Designing a minibinder against a Spirosoma DUF6036 protein

The target is a DUF6036 domain-containing protein from Spirosoma.

Target sequence: MDVVATFYRANLNNPKKPMDISREDVTELFRSLNQHHVQYLLVGGMATALHGYVRATEDLDLWIRVGNENKAGLITALEENDVAGAIYLKDVPLLFGWTSVVAGKRGFTLDMGHALKAFSELDFDACYERAVDASFDGVPFKVIHLNDLITEKRATGRPKDQIDVDELTKLTKRNTDSTDETD

Starting binder sequence: PIIIRITDKERDQALAYLRSQKWESGIDYSKGERIYFFTDSGARIDVYDNEDNEDGNPLNYIIEISEIQ

The predicted pose of the binder on its target:
Amino acid sequence: MDVVATFYRANLNNPKKPMDISREDVTELFRSLNQHHVQYLLVGGMATALHGYVRATEDLDLWIRVGNENKAGLITALEENDVAGAIYLKDVPLLFGWTSVVAGKRGFTLDMGHALKAFSELDFDACYERAVDASFDGVPFKVIHLNDLITEKRATGRPKDQIDVDELTKLTKRNTDSTDETD
Amino acid sequence: PIIIRITDKERDQALAYLRSQKWESGIDYSKGERIYFFTDSGARIDVYDNEDNEDGNPLNYIIEISEIQ
């Protein structure tokens, strides 16, 4: 099972989850990322929800483009969003791992990485070109394309990822293969 | 603290980088054999096994970044 398989989280009314994701915290993070020109893609459970299959997720997952300027902008955005010790990310390369922090005023888990299961850091620019523009409360952000999200979920191979693939296909009336889409 | 989950190859690369910085370092056996570094910026960096890692997940190691106390 992949470490980042956090597609389930308590909804806002569930009393068992003390760190529900605040919409204000998420929009402030995206505002900071945009202000500092950080290139990223929203992936994982929240991206699944935004493509029309709403389910609980425990964290926010960002695929971050590799680059020194991008990392500097990211660190600044994290500092603006209550991430304790964000400045110390300068002391290590952000290698190929997944970085977890607690961000926002109410606190939420933010997971970041330079690669996904199906996509290496070399694939970021192509996925970014296909990315979908979305917004929360007027704050824009970038979301992995539906086809790329389906590809990623197939590569992780867990039963709940197949459920996500099946549900996304039902909502869009497309299979998980983009060859059936009208171009 | 900031938690970074990494592969075996990334651990080797990270340790090579951290050792090249010539920061004070050692092994902390009280926390399960953590390699630690005290950075010039005031951080403590620990590198250790991801003991709770699931089978088949290649992220076998952790880099943990915290403030020096």
């Amino acid at each position: 099972m992949d470490v980042v398989a956090t597609f389930y989280r308590a909804n806002l009314n569930n009393p068992k989850k003390p760190m529900d994701i605040s919409r204000e915290d998420v929009t402030e993070l995206f505002r900071s990322l945009n202000q500092h020109h950080v290139q990223y893609l929203l992936v994982g459970g929240m991206a699944t929800a935004l493509h029309g299959y709403v389910r609980a997720t425990e964290d926010l997952d960002l695929w971050i483009r590799v680059g020194n300027e991008n990392k500097a902008g990211l660190i600044t955005a994290l500092e603006e969003n209550d991430v304790a010790g964000a400045i110390y990310l300068k002391d290590v390369p952000l290698l190929f791992g997944w970085t977890s922090v607690v961000a926002g005023k109410r606190g939420f888990t933010l997971d970041m990485g330079h690669a996904l299961k199906a996509f290496s850091e070399l694939d970021f620019d192509a996925c970014y070109e296909r990315a979908v523009d979305a917004s929360f409360d007027g704050v824009p952000f970038k979301v992995i394309h539906l086809n790329d999200l389906i590809t990623e979920k197939r590569a992780t191979g867990r039963p709940k990822d197949q459920i996500d693939v099946d549900e996304l296909t039902k909502l869009t009336k497309r299979n998980t293969d983009s060859t059936d889409e009208t171009d | 603290p900031i938690i970074i989950r990494i592969t075996d190859k990334e651990r080797d690369q990270a340790l090579a980088y951290l050792r090249s910085q010539k920061w004070e370092s050692g092994i902390d056996y009280s926390k399960g054999e953590r390699i630690y570094f005290f950075t010039d910026s005031g951080a403590r960096i620990d590198v250790y096994d991801n003991e709770d890692n699931e089978d088949g997940n290649p992220l076998n190691y952790i880099i943990e970044i915290s403030e020096i106390q």

All structures and binding effects here are computed rather than measured, so experiments could show something different.

1. What happens when the starting binder receives E10F in its first helix and T39D in its third strand? Prediction: Computed binding goes down sharply. Binder Glu10 originally lies against target Phe96 and hydrogen-bonds to the backbone of target Gly97, while binder Thr39 hydrogen-bonds to target Asp91. The edited binder cannot be placed reliably, so any explanation is tentative: phenylalanine cannot make Glu10's bond, and Asp39 might repel Asp91. The starting binder remains the parent sequence, the best design so far, on which the next step builds.

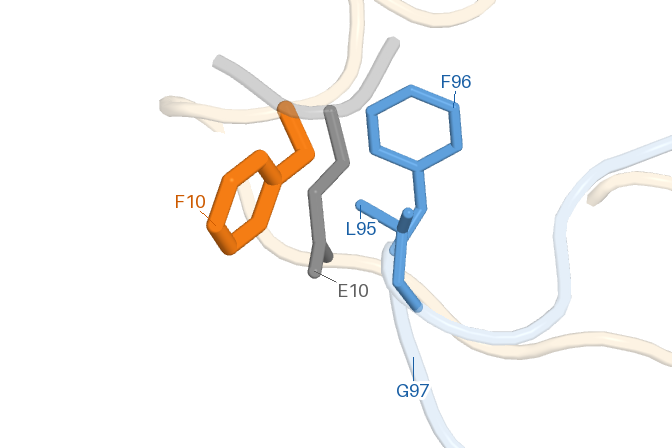
Binder edit E10F, with the old side chain gray, the new one orange, and target Leu95, Phe96 and Gly97 blue. Throughout, dashed lines are the polar contacts of just the one model drawn; the text counts only contacts that most of the models share.

2. How does W23Y, an exchange of aromatic residues in a binder loop, fare? Prediction: The edit is predicted to be roughly neutral. Binder Trp23 rests against target Asp91, which the smaller tyrosine only grazes. Tyrosine may retain enough bulk and polarity to substitute, but the parent sequence keeps Trp23.

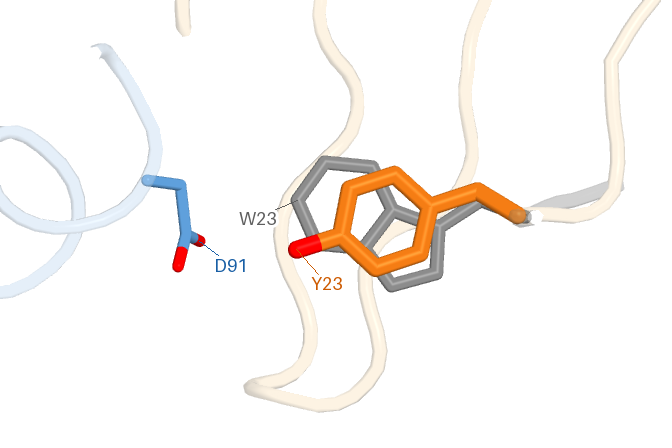
Binder edit W23Y beside target Asp91.

3. What follows from pairing I6T in the binder's first strand with I65V in its fifth? Prediction: The pair is expected to enhance affinity. Binder Ile6 only brushes target Gly97, whereas Thr6 sits against target Phe96. Binder Val65 keeps isoleucine's contact with target Tyr88 but gives up Leu89 and Val92. The new aromatic contact may outweigh those losses, although neither edit is tested alone. Both enter the parent sequence.

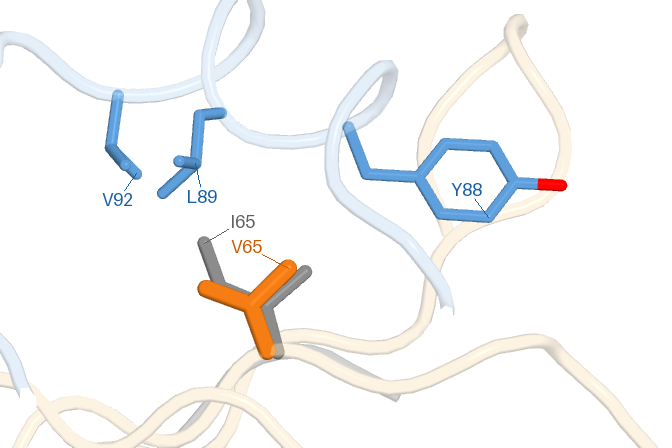
Binder edit I65V with target Tyr88, Leu89 and Val92.

4. What does E10T do in the binder's first helix? Prediction: It is predicted to be strongly deleterious. Threonine makes no lasting target contact, giving up glutamate's packing against target Phe96 and its hydrogen bond to Gly97, probably because it is too short. Binder Tyr17 gains a contact with Phe96, apparently without making up the difference. Glu10 stays.

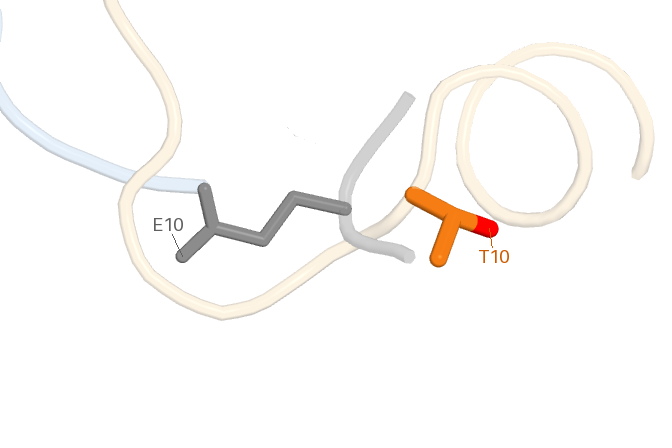
Binder edit E10T, with the old binder superimposed on the new pose and no target residue near enough to draw.

5. How does the design respond to I45V, which removes a carbon from a side chain in its fourth strand? Prediction: Computed binding goes down. In the parent sequence, Ile45 touches target Asp91, while Val45 meets target Val92 instead. Two valines seem a natural match, but the smaller residue may fill this space less well. The edit is dropped.

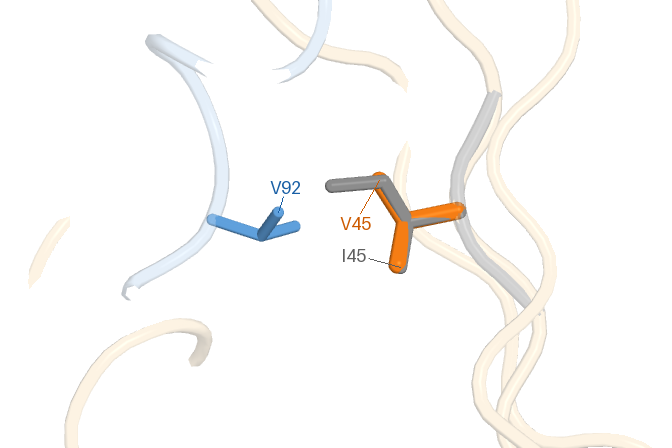
Binder edit I45V near target Val92, with the old binder superimposed on the new pose.

6. What is the effect of S41R in a binder loop? Prediction: This edit is predicted to be beneficial. Binder Ser41 offers just a hydrogen bond to target Asp91. Arginine forms a salt bridge with that aspartate and lies along target Ile87, Tyr88, Lys90 and Asp91. Its positive tip and long hydrocarbon stem probably both suit this target helix. Arg41 joins the parent sequence.

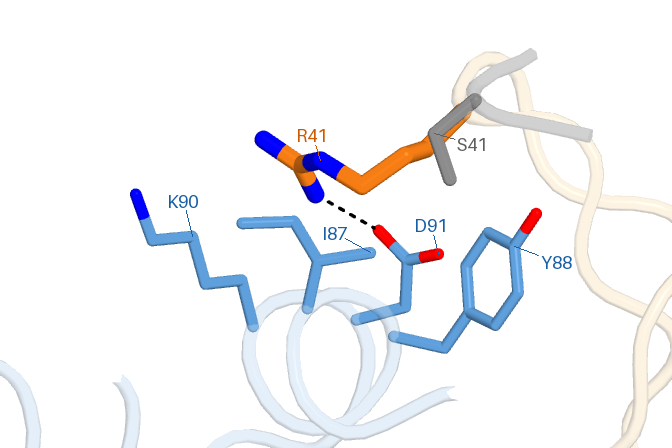
Binder edit S41R with target Ile87, Tyr88, Lys90 and Asp91.

7. What comes of combining P1F at the binder's N-terminus with E10V in its first helix? Prediction: Together they are expected to reduce affinity greatly. Like proline, Phe1 hardly reaches target Ser100. Binder Val10 still touches target Phe96 but cannot hydrogen-bond to Gly97. Elsewhere, binder Ile4 gains target Gly97, and binder Ile45 loses target Asp91. The missing hydrogen bond is a plausible cause, consistent with step 4, though P1F may contribute. Neither edit is kept.

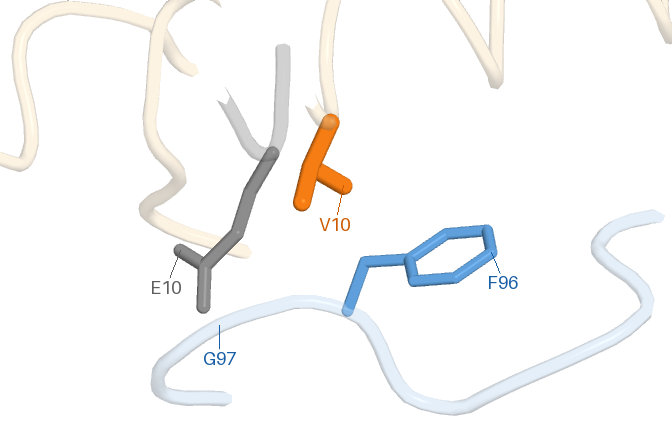
Binder edit E10V with target Phe96 and Gly97.

8. How does R5L in the binder's first strand turn out? Prediction: Computed binding goes down steeply. Binder Arg5 makes a backbone-to-backbone hydrogen bond with target Trp98 and also bonds to target Ser100, while leucine merely skims target Gly97. Binder Ile3 loses its backbone bond to Ser100 too, and binder Ile2 leaves target Leu89 and Val101, which binder Pro1 now touches along with target Gly85. The strand appears to slip, suggesting that a side chain can help hold backbone pairing in place. Arg5 is retained.

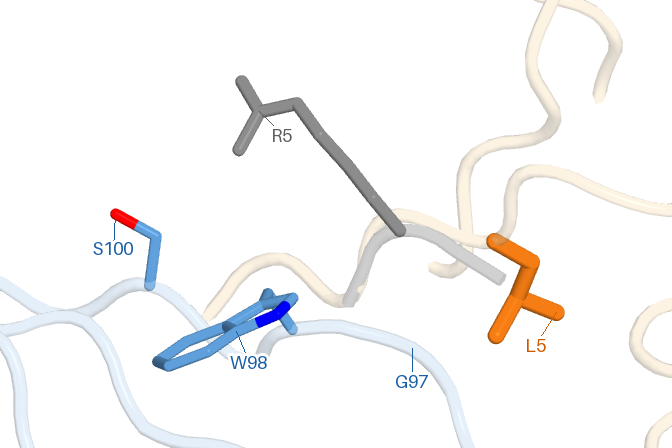
Binder edit R5L with target Gly97, Trp98 and Ser100.

9. What if I2L in the binder's first strand accompanies W23F in a loop? Prediction: The combination is predicted to be highly deleterious. Binder Leu2 meets target Leu89 and Val101 just as isoleucine does, but Phe23 fails to maintain tryptophan's contact with target Asp91. That loss, a poorer fit of leucine's different branching, or both could be responsible. The parent sequence is unchanged.

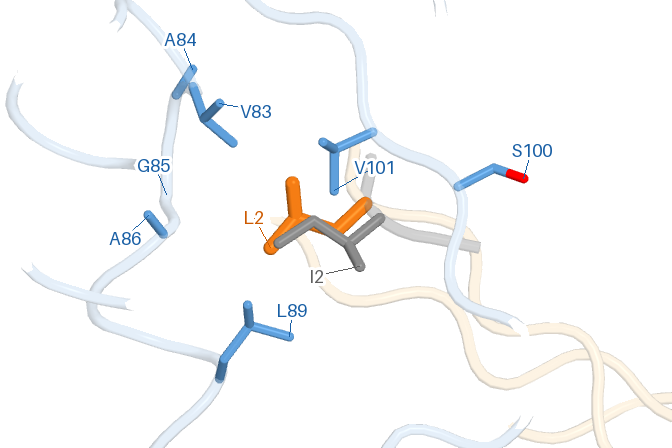
Binder edit I2L among target residues including Leu89, Ser100 and Val101.

10. Where do P1V at the binder's N-terminus and I3L in its first strand lead? Prediction: They are expected to reduce affinity. Binder position 1 still only grazes target Ser100, and position 3 keeps its backbone hydrogen bond to that serine. These contacts do not explain the decline, and both edits are set aside.

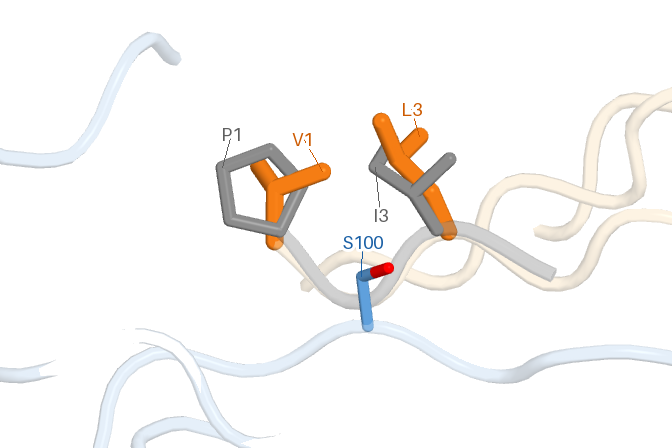
Binder edits I3L and P1V beside target Ser100.

11. What does I4V change in the binder's first strand? Prediction: Computed binding goes down, so the edit is discarded. Binder Ile4 reaches target Val92, Phe96 and Thr99, but valine retains only Thr99. The shorter side chain probably leaves this largely hydrophobic patch less well covered.

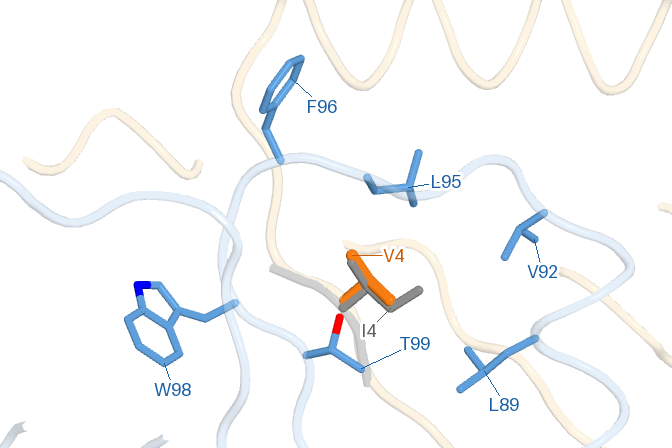
Binder edit I4V among target residues including Val92, Phe96 and Thr99.

12. How does Y17T in the binder's first helix affect the design? Prediction: The edit is predicted to be deleterious. Both residues contact target Pro93, so no lost partner accounts for the result. Aromatic rings often stack well against proline, and threonine may offer a poorer surface. Tyr17 stays.

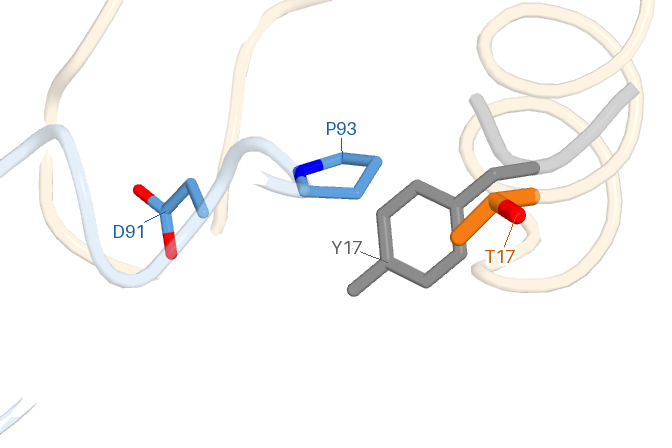
Binder edit Y17T with target Asp91 and Pro93.

13. What results from P1E, which puts an acidic residue at the binder's N-terminus? Prediction: It is expected to reduce affinity. Neither residue does more than brush target Ser100, but binder Ile4 loses its contact with target Phe96. The cost may therefore be indirect, arising from a shift along the strand. The parent sequence keeps Pro1.

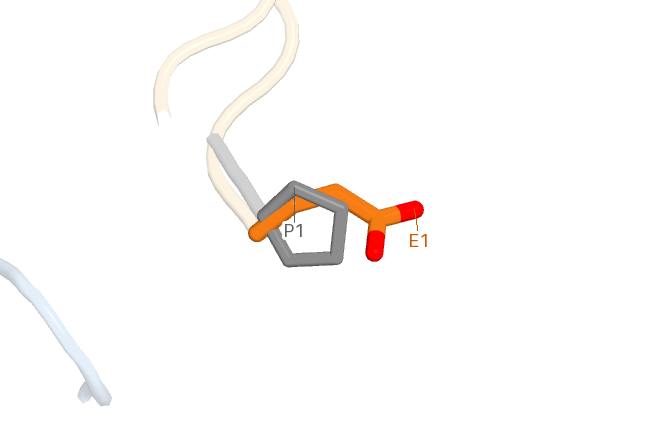
Binder edit P1E, with no target residue near enough to draw.

14. What happens with I4M in the binder's first strand? Prediction: Computed binding goes up sharply. Met4 keeps isoleucine's contacts with target Phe96 and Thr99, though not Val92, and binder Ile63 now reaches Phe96 as well. Meanwhile, binder Glu10 loses target Phe96 and Gly97, binder Ile45 loses target Asp91, and binder Arg41 comes near the like charge of target Lys90. The contacts alone do not explain so large a gain, but flexible, unbranched methionine may let the binder settle better around Phe96. Met4 enters the parent sequence.

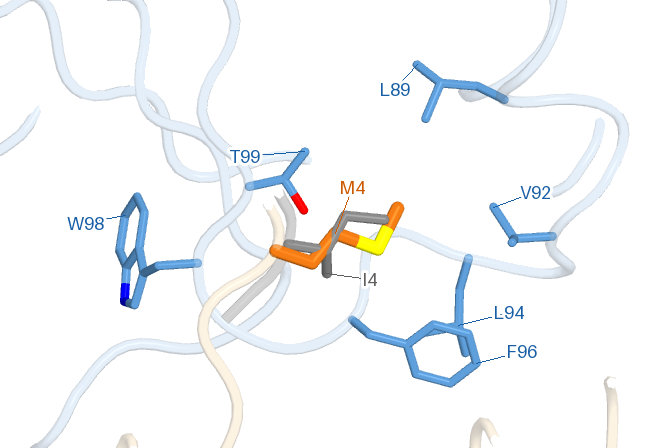
Binder edit I4M among target residues including Val92, Phe96 and Thr99.

15. How does W23H in a binder loop fare? Prediction: It is predicted to be deleterious. Histidine has no stable target partner, whereas tryptophan leans on target Asp91. Binder Glu10 regains its contacts with target Phe96 and Gly97, apparently without compensating. Reach may matter here, since tyrosine still grazes Asp91 and is tolerated in step 2. Trp23 remains.

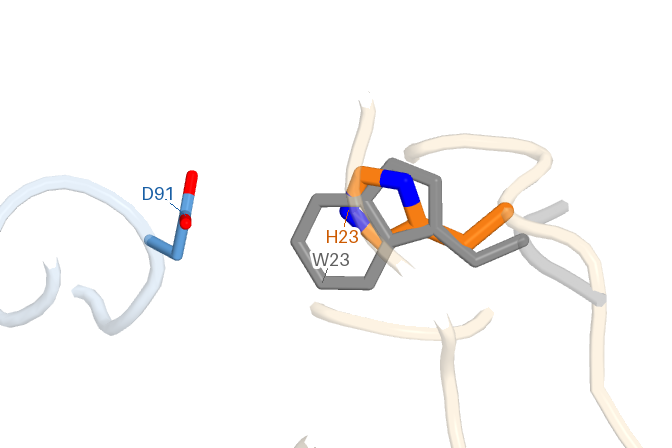
Binder edit W23H beside target Asp91.

16. What do T6L in the binder's first strand and Q13R in its first helix do together? Prediction: The pair is expected to reduce affinity greatly. Binder Thr6 and Gln13 both touch target Phe96. Leu6 still does, but Arg13 finds no consistent partner, and binder Ile63 loses the ring too. The larger residues may disturb the fit around Phe96, though their effects cannot be separated. Neither is carried forward.

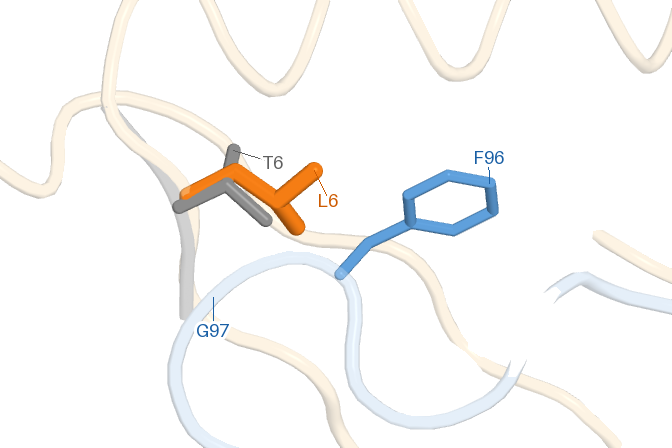
Binder edit T6L with target Phe96 and Gly97.

The best design overall comes from step 14 and carries I4M, I6T, S41R and I65V. Its computed binding is far better than that of the starting binder, and its interface is modelled with confidence.

Final binder sequence: PIIMRTTDKERDQALAYLRSQKWESGIDYSKGERIYFFTDRGARIDVYDNEDNEDGNPLNYIIEVSEIQ

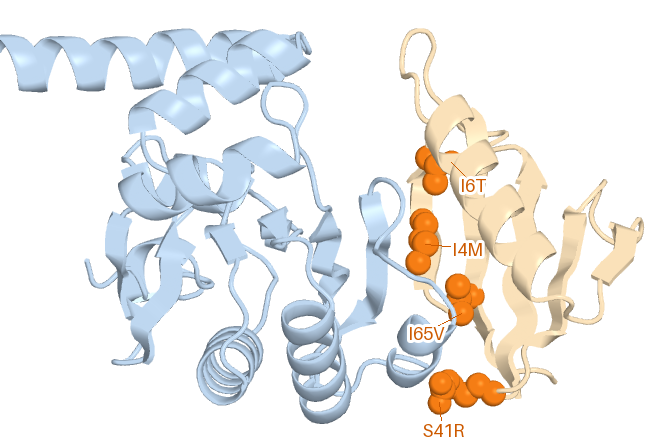
The whole final complex, with the target pale blue, the binder pale orange and the side chains that differ from the start as orange spheres.

Against this target, the predictions favor a binder strand that pairs backbone to backbone, with binder Ile3 and Arg5 bonding to target Ser100 and Trp98, and hydrophobic binder Ile2 covering target Leu89 and Val101. They also favor a close fit around target Phe96, supplied by binder Met4, Thr6, Gln13, Ala14 and Ile63. At position 4, long, flexible methionine is preferred to isoleucine or valine.

Along the target helix, the favored arrangement surrounds target Asp91 with a long, positive side chain at binder position 41, a hydrogen-bonding threonine at 39 and a large aromatic residue at 23. Binder Ala43 and Glu67 meet target Tyr88, and aromatic binder Tyr17 covers nearby target Pro93.

The predictions argue against replacing binder Arg5 with leucine, shortening Tyr17 or Ile45, placing glutamate at position 1, or enlarging positions 6 and 13 together. They also favor keeping binder Glu10, although its replacements are all tested before I4M, after which it no longer holds its target contacts.